Client: What chemical problem does this site pose? The target is a fungal N-terminal domain-containing protein from Colletotrichum.

Consultant: Its helices carry many acidic side chains, interspersed with basic and hydrophobic ones. A binder has to cover the nonpolar surface without stranding charges away from water or a partner. All structures and outcomes here are computed, with no experiment behind them.

Client: The target sequence is: MTDPLSIATGLIALIQVTAQATIYLKDVNDGGKERTKMRDELRSLTCLLEMIHDRVEEQREPENEDGLNPAAMAYLSGPDGPLERMKVTMEEIVSKLAPQAGFRRLAQPFKWPFEKKDALELFGAMERLKSHFTLVLQNDLL

The starting binder, a 64-residue minibinder, is: YRFFRRLARLLRRFLRYYRYFDQLFRNDPNNPSYIELYRLFLRQFRRRFRRRRRRFFFFFFFSS

This is the structural model for those sequences.
């Protein structure tokens, strides 16, 4: 899991899932500020994932010295690391958005599927993930 | 020729990031979190260009 190709593949999958969830949020009509906040949080996370992916792809180039260091790679791909936590978080978000958006559009507007408590927990998880990914990118600053 | 292909890929990547930040800043243009995310992006992008070149994006726009 610590090899650059495996991490790059996982990052691509997460970026794709996150982008799809952002698209599903366009169909929700009563989330208000929570919908806007979740969409913006997903955009921020996607941007961070894209930056990490770019760094991992640079490490795969023959003469590139600006890839992620091995400690950062190991941290990302650990069994309880930020990539696994991001995957779990996105599975929860997509599970509530994807099936309902697909066939519910035929019948009536899609409603905000998250209870207040659950949305707050998801926002907290996303904020922690943003912090972890930011630290990974800044780790080369030492 | 290969240089321009690499340049084109870098410009497409830059435009993708520009779109992300445009969307974020439309909703809250003074949000400290978005500003820090933007600064992080600039730092990552500059690391790539330090060895290969001087102000690559600015040179492209200001080379006249």

Consultant: That is our first template, the best design so far, on which each candidate is built. It has no reliably predicted binding position.

Client: Weaker or stronger: the binder with R16->P?

Consultant: Weaker, by prediction. Proline lacks a backbone NH and may disrupt the binder's first helix, though neither version docks reliably.

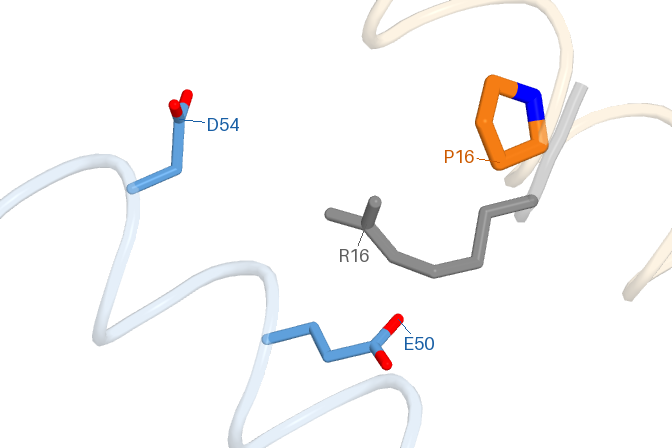
Binder substitution R16->P near target E50 and D54, with the old side chain gray, the new one orange and target residues blue. In every panel, a dashed line is a polar contact in that particular model; the text counts only contacts that most of the models share.

Client: How does Q23->Y affect recognition of the target?

Consultant: Predicted recognition suffers. An aromatic ring replaces an amide in the first helix, and the binder's placement stays uncertain.

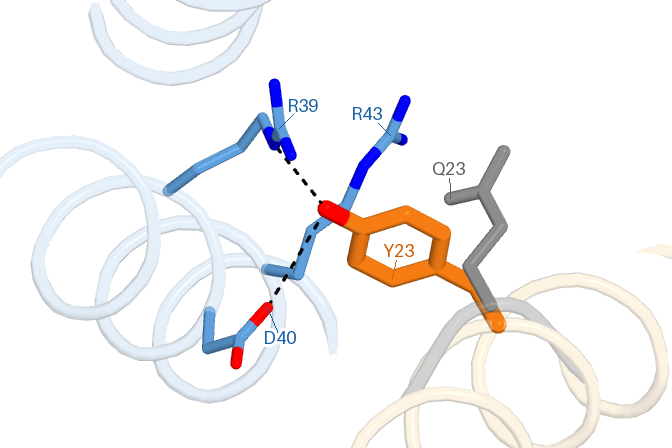
Binder Q23->Y, with target R39, D40 and R43.

Client: What would you expect from L24->G?

Consultant: Expect weaker binding, likely. Glycine removes a hydrophobic side chain and tends to loosen helices, but there are no dependable contacts to check that against.

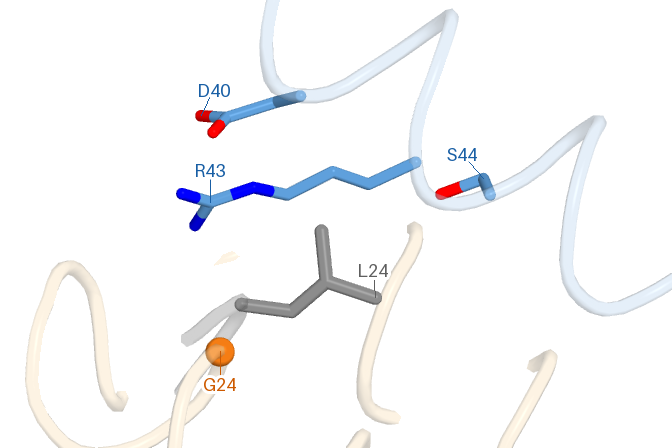
Binder L24->G, with target D40, R43 and S44.

Client: Consider L24->V, N27->Q and R48->K together. Do they raise, lower or preserve binding?

Consultant: They lower it, in the model. Each keeps its chemical class while changing shape or length. With no settled pose, none can be singled out.

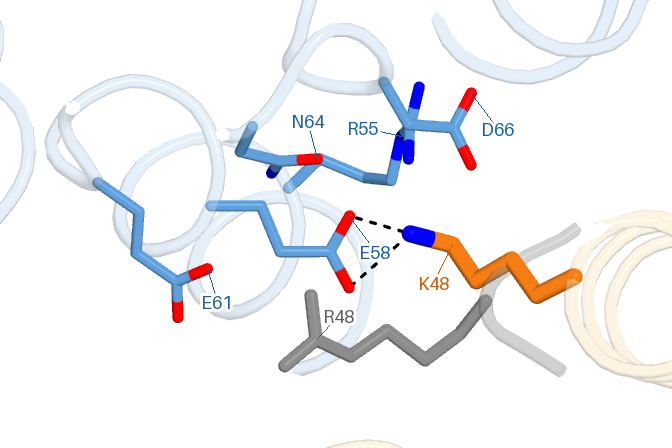
Binder R48->K, with target R55, E58 and E61.

Client: Weaker or stronger with R47->D?

Consultant: Predicted weaker. Reversing this charge in the second helix could be unwelcome to an acidic target, although neither version has a trustworthy interface.

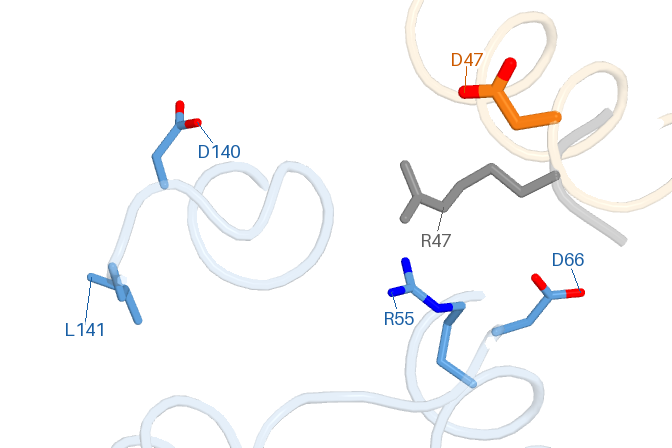
Binder R47->D, with target R55, D66, D140 and L141.

Client: Help me understand the effect of Y17->K, L37->A and R48->H.

Consultant: Modelled recognition suffers. The changes span both helices and the docking remains unresolved, so the cause is unclear.

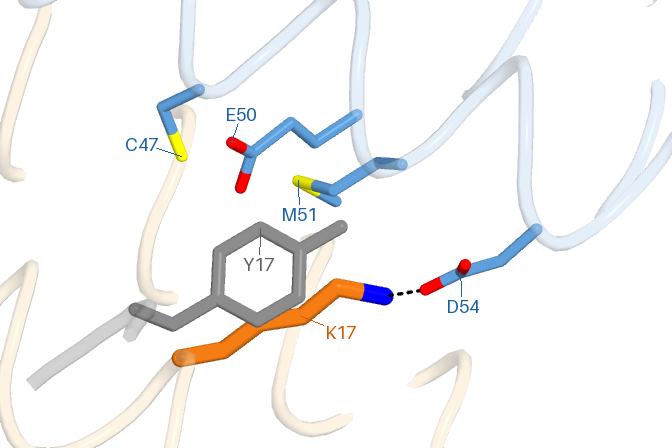
Binder Y17->K, with target C47, E50, M51 and D54.

Client: What should I expect if R51->K is applied?

Consultant: Expect roughly unchanged binding. The second helix keeps its positive charge and the binder still finds no definite position. The template stays.

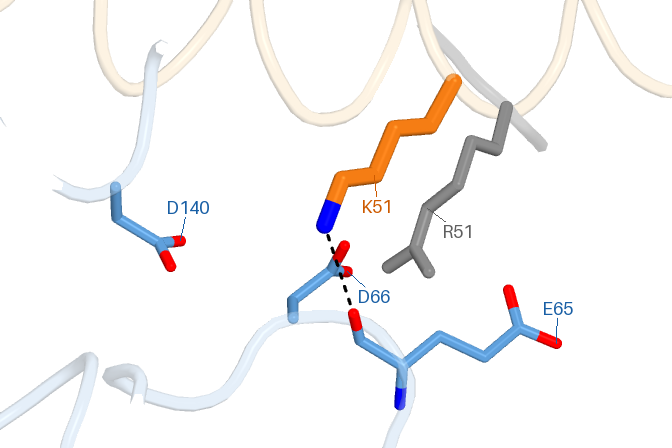
Binder R51->K, the old binder overlaid on the new pose, with target E65, D66 and D140.

Client: Consider L37->Y. Does it raise, lower or preserve binding?

Consultant: It lowers predicted binding. Tyrosine brings a bulkier, hydroxyl-bearing side chain to the second helix, without yielding a credible pose.

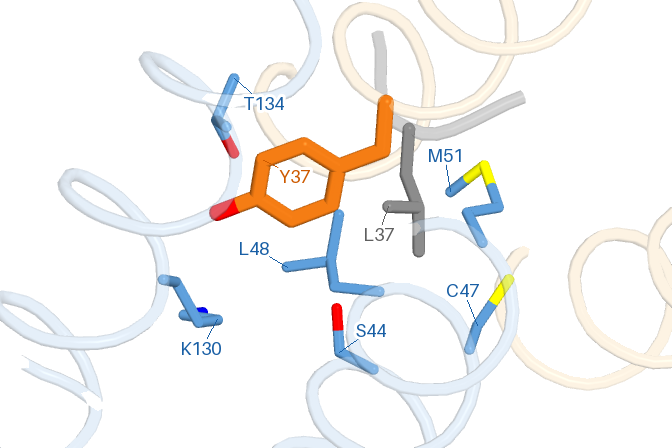
Binder L37->Y, with target S44, L48, M51 and K130.

Client: Weaker or stronger with L37->K?

Consultant: Weaker, the prediction says. A charge replaces a hydrophobic group, and again no firm contacts exist to explain the result.

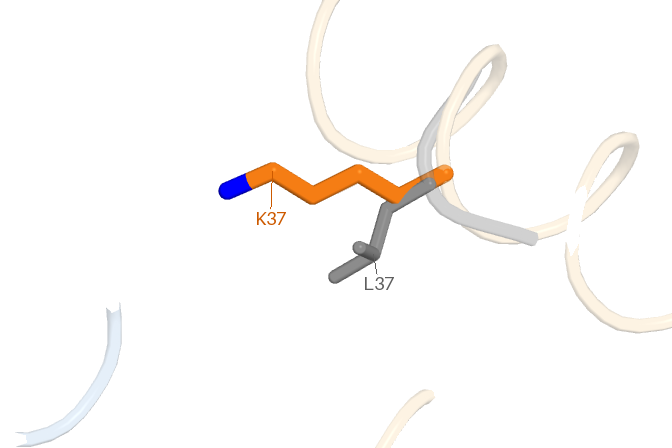
Binder L37->K, the old binder overlaid on the new pose, with no target residue close enough to draw.

Client: What does L40->K do to recognition?

Consultant: Computed recognition looks essentially the same, and the template stays. Since neither version docks convincingly, this says little about what that second-helix position tolerates in a formed interface.

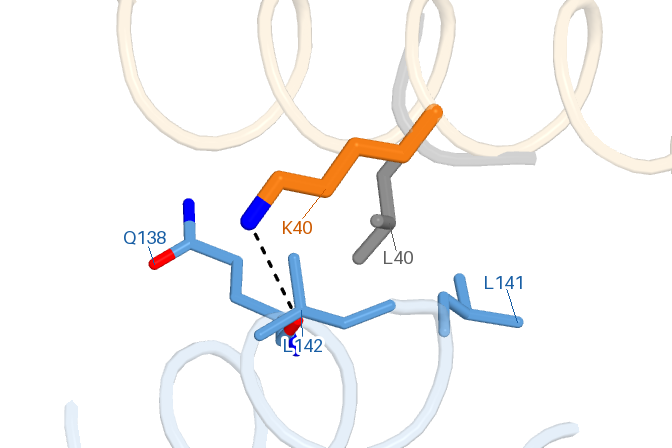
Binder L40->K, the old binder overlaid on the new pose, with target Q138, L141 and L142.

Client: What would you expect from L37->I?

Consultant: Expect much stronger binding, probably. A defined pose appears, with binder I37 resting against target S44 and L48. Isoleucine is leucine's isomer, branched closer to the backbone. Since leucine, tyrosine and lysine give no such pose, I infer that nonpolar shape matters here. This becomes the template.

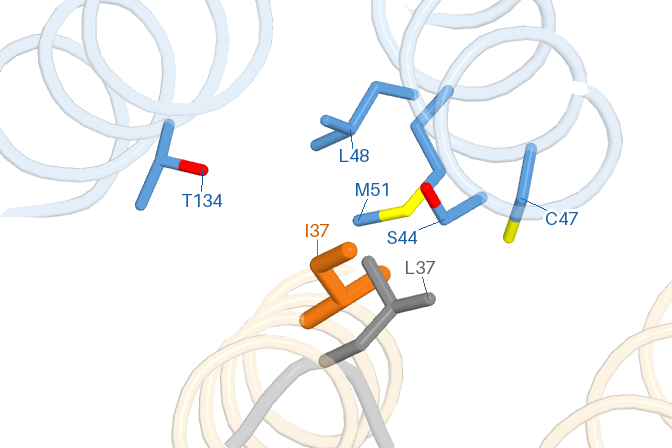
Binder L37->I, with target S44, C47, L48 and M51.

Client: Consider Y17->K, Y20->N and Q44->T together. Is binding raised, lowered or preserved?

Consultant: Sharply lowered, by prediction. Binder Y17 lies across target C47, E50 and M51 and hydrogen-bonds to D54 and the backbone. Lysine trades that for salt bridges to E50 and D54, packing only on E50. Binder Y20 covers target T46, C47 and E50, whereas asparagine just grazes target R43. Binder T44 still touches target M51 and L141 but lacks glutamine's hydrogen bond to the M51 backbone. The new salt bridges apparently cannot repay the combined losses, though no single substitution can be blamed.

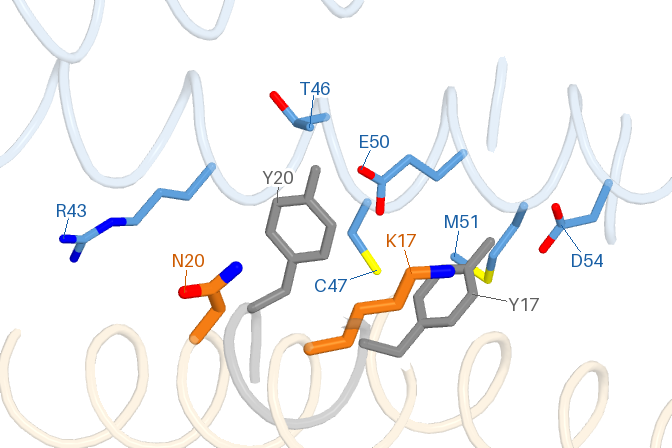
Binder Y17->K and Y20->N, with target R43, T46, C47, E50, M51 and D54.

Client: Weaker or stronger with L24->Y?

Consultant: Predicted far weaker. Binder L24 nestles against target D40, R43 and S44, and with tyrosine the reliable pose disappears. The ring is plausibly too large for that spot.

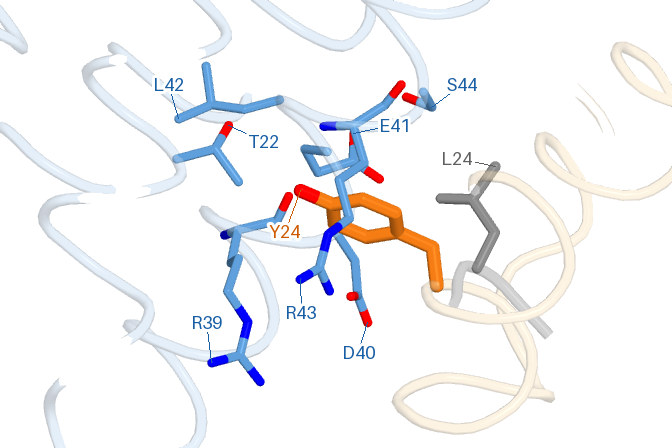
Binder L24->Y, overlaid on the earlier design's pose, with target D40, R43 and S44.

Client: I wonder how Y17->N affects recognition.

Consultant: Predicted recognition improves. Asparagine gives up tyrosine's contacts with target M51 and D54, but still touches C47 and hydrogen-bonds to E50. Meanwhile binder R13 gains a salt bridge to target E50, and binder Y20 shifts from target T46 toward R43. The small amide may let its neighbours settle better. This is the new template.

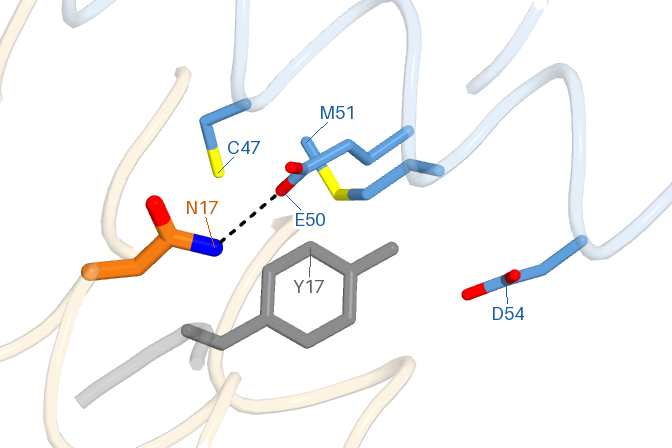
Binder Y17->N, with target C47, E50, M51 and D54.

Client: What would you expect from Y20->D?

Consultant: Expect roughly unchanged binding. Aspartate keeps tyrosine's contact with target R43 and adds a salt bridge, while binder L24 also comes against that arginine. The cost of pulling water off the charges may cancel the gain. The template keeps Y20.

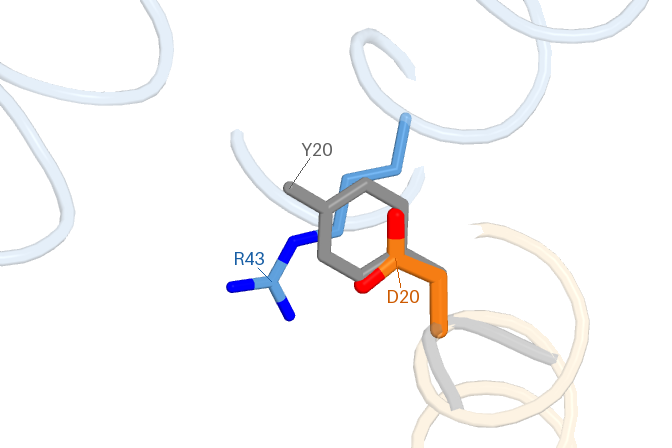
Binder Y20->D, with target R43.

Client: Consider Q44->N. Does it raise, lower or preserve binding?

Consultant: It raises modelled binding. Both amides pack against target M51, but the shorter one hydrogen-bonds to target D54 instead of the M51 backbone, perhaps a better match for its reach. Binder E36 and R43 gain packing with target Q138 and L142 respectively. Binder F41 leaves target M51, and binder R55 loses its salt bridge to target E63. N44 joins the template.

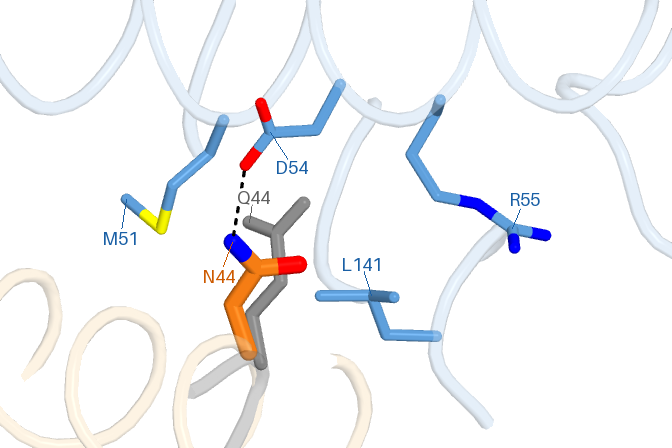
Binder Q44->N, with target M51, D54, R55 and L141.

Client: Weaker or stronger with R13->A, Y20->M and L40->E?

Consultant: Far weaker in the prediction, with no dependable pose left. Alanine cannot make binder R13's salt bridges to target E50 and D54, and methionine replaces the ring lying against target R43. Glutamate puts a charge where binder L40 sits among target M51, T134, L137 and Q138. Lost charge pairing and a buried acid are both plausible causes, but they are not separated here.

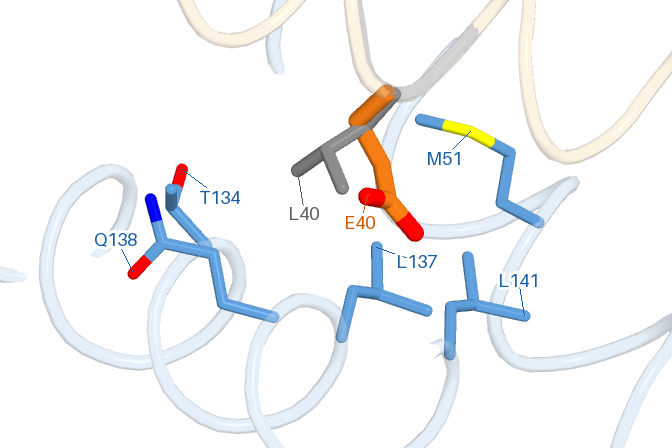
Binder L40->E, overlaid on the earlier design's pose, with target M51, T134, L137, Q138 and L141.

Client: How do Y20->N, I37->L and R43->E affect recognition?

Consultant: Predicted recognition suffers badly, and the docking becomes uncertain again. In the template, binder Y20 touches target R43, binder I37 packs against target L48 and K130, and binder R43 hydrogen-bonds to the backbone of target L141 and L142, which glutamate cannot mimic. Undoing the isoleucine is a natural suspect, given its earlier effect alone, but the other changes may contribute.

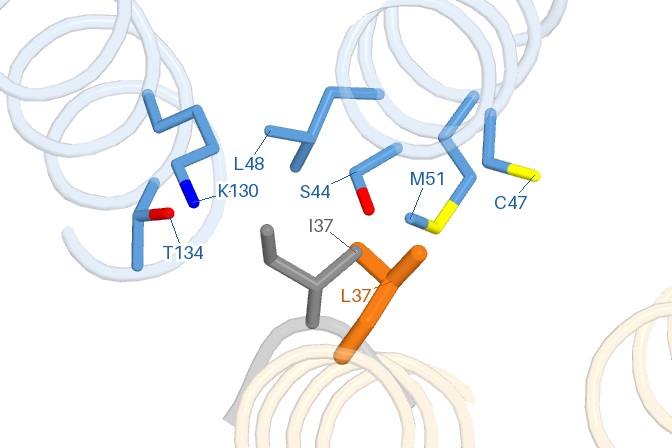
Binder I37->L, with target S44, L48, M51 and K130.

Client: What would you expect from Y20->D, E36->D and R43->I?

Consultant: Expect stronger binding, probably. Binder D20 again pairs with target R43. Binder D36 loses glutamate's hydrogen bond to target Q138, and binder I43 loses arginine's backbone bonds, only brushing target L141 and L142. Elsewhere, binder L40 reaches target L142 and binder R55 regains target E63, while binder Q23 lets go of target R43. The gain may come from this resettling, since the changed residues' own contacts hardly explain it. Y20->D alone was neutral on an earlier template, so credit stays with the group, and all three are kept.

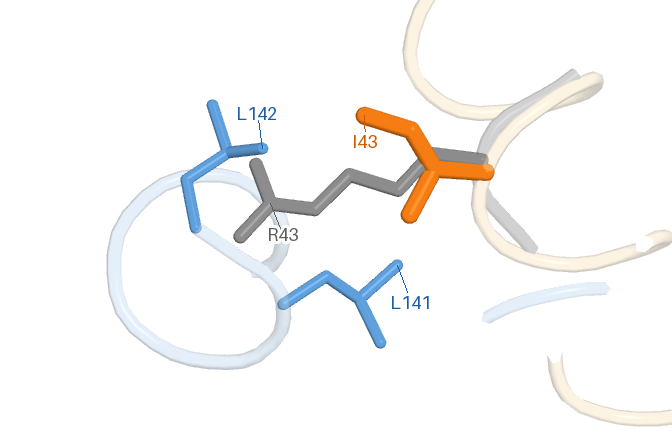
Binder R43->I, with target L141 and L142.

Client: Which design comes out best overall?

Consultant: That last candidate, carrying Y17->N, Y20->D, E36->D, L37->I, R43->I and Q44->N. It has a confidently modelled interface and far better predicted binding than the start. Its sequence is: YRFFRRLARLLRRFLRNYRDFDQLFRNDPNNPSYIDIYRLFLINFRRRFRRRRRRFFFFFFFSS

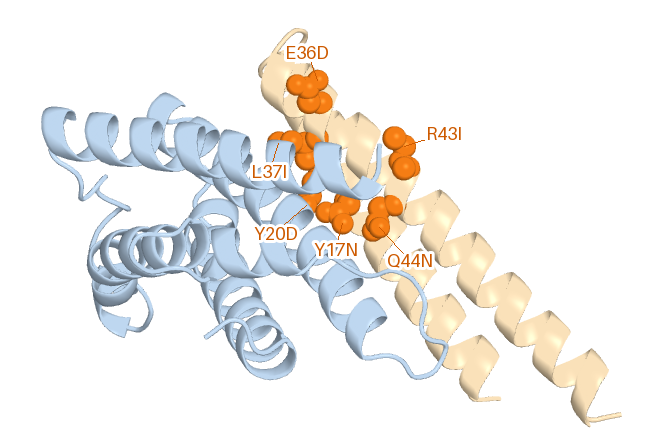
The final complex, target pale blue and binder pale orange, with side chains that differ from the start as orange spheres.

Client: So what does this target want from a binder?

Consultant: The predictions favor a nonpolar centre edged with polar partners. The clearest preference is isoleucine at binder position 37, against target L48 and K130. Binder L40 covers the patch around target M51, L137, L141 and L142, binder F21 and F41 meet target C47, and binder L24 fits beside target D40 and R43. Short amides are favored at binder 17 and 44, hydrogen-bonding to target E50 and D54. Binder 20 accepts tyrosine or aspartate against target R43.

Binder arginines 13, 16, 47, 48, 51 and 55 pair with the acidic stretch of target E50, D54, E58, E61 and E63, though their individual worth is unsettled and binder R47 also lies near the like charge of target R55.

In the binder, the predictions argue against leucine, tyrosine or lysine at 37, tyrosine or glycine at 24, tyrosine at 23, proline at 16 and aspartate at 47, and more tentatively against an acid at 40. They favor side chains that fit, since an added salt bridge need not improve the interface.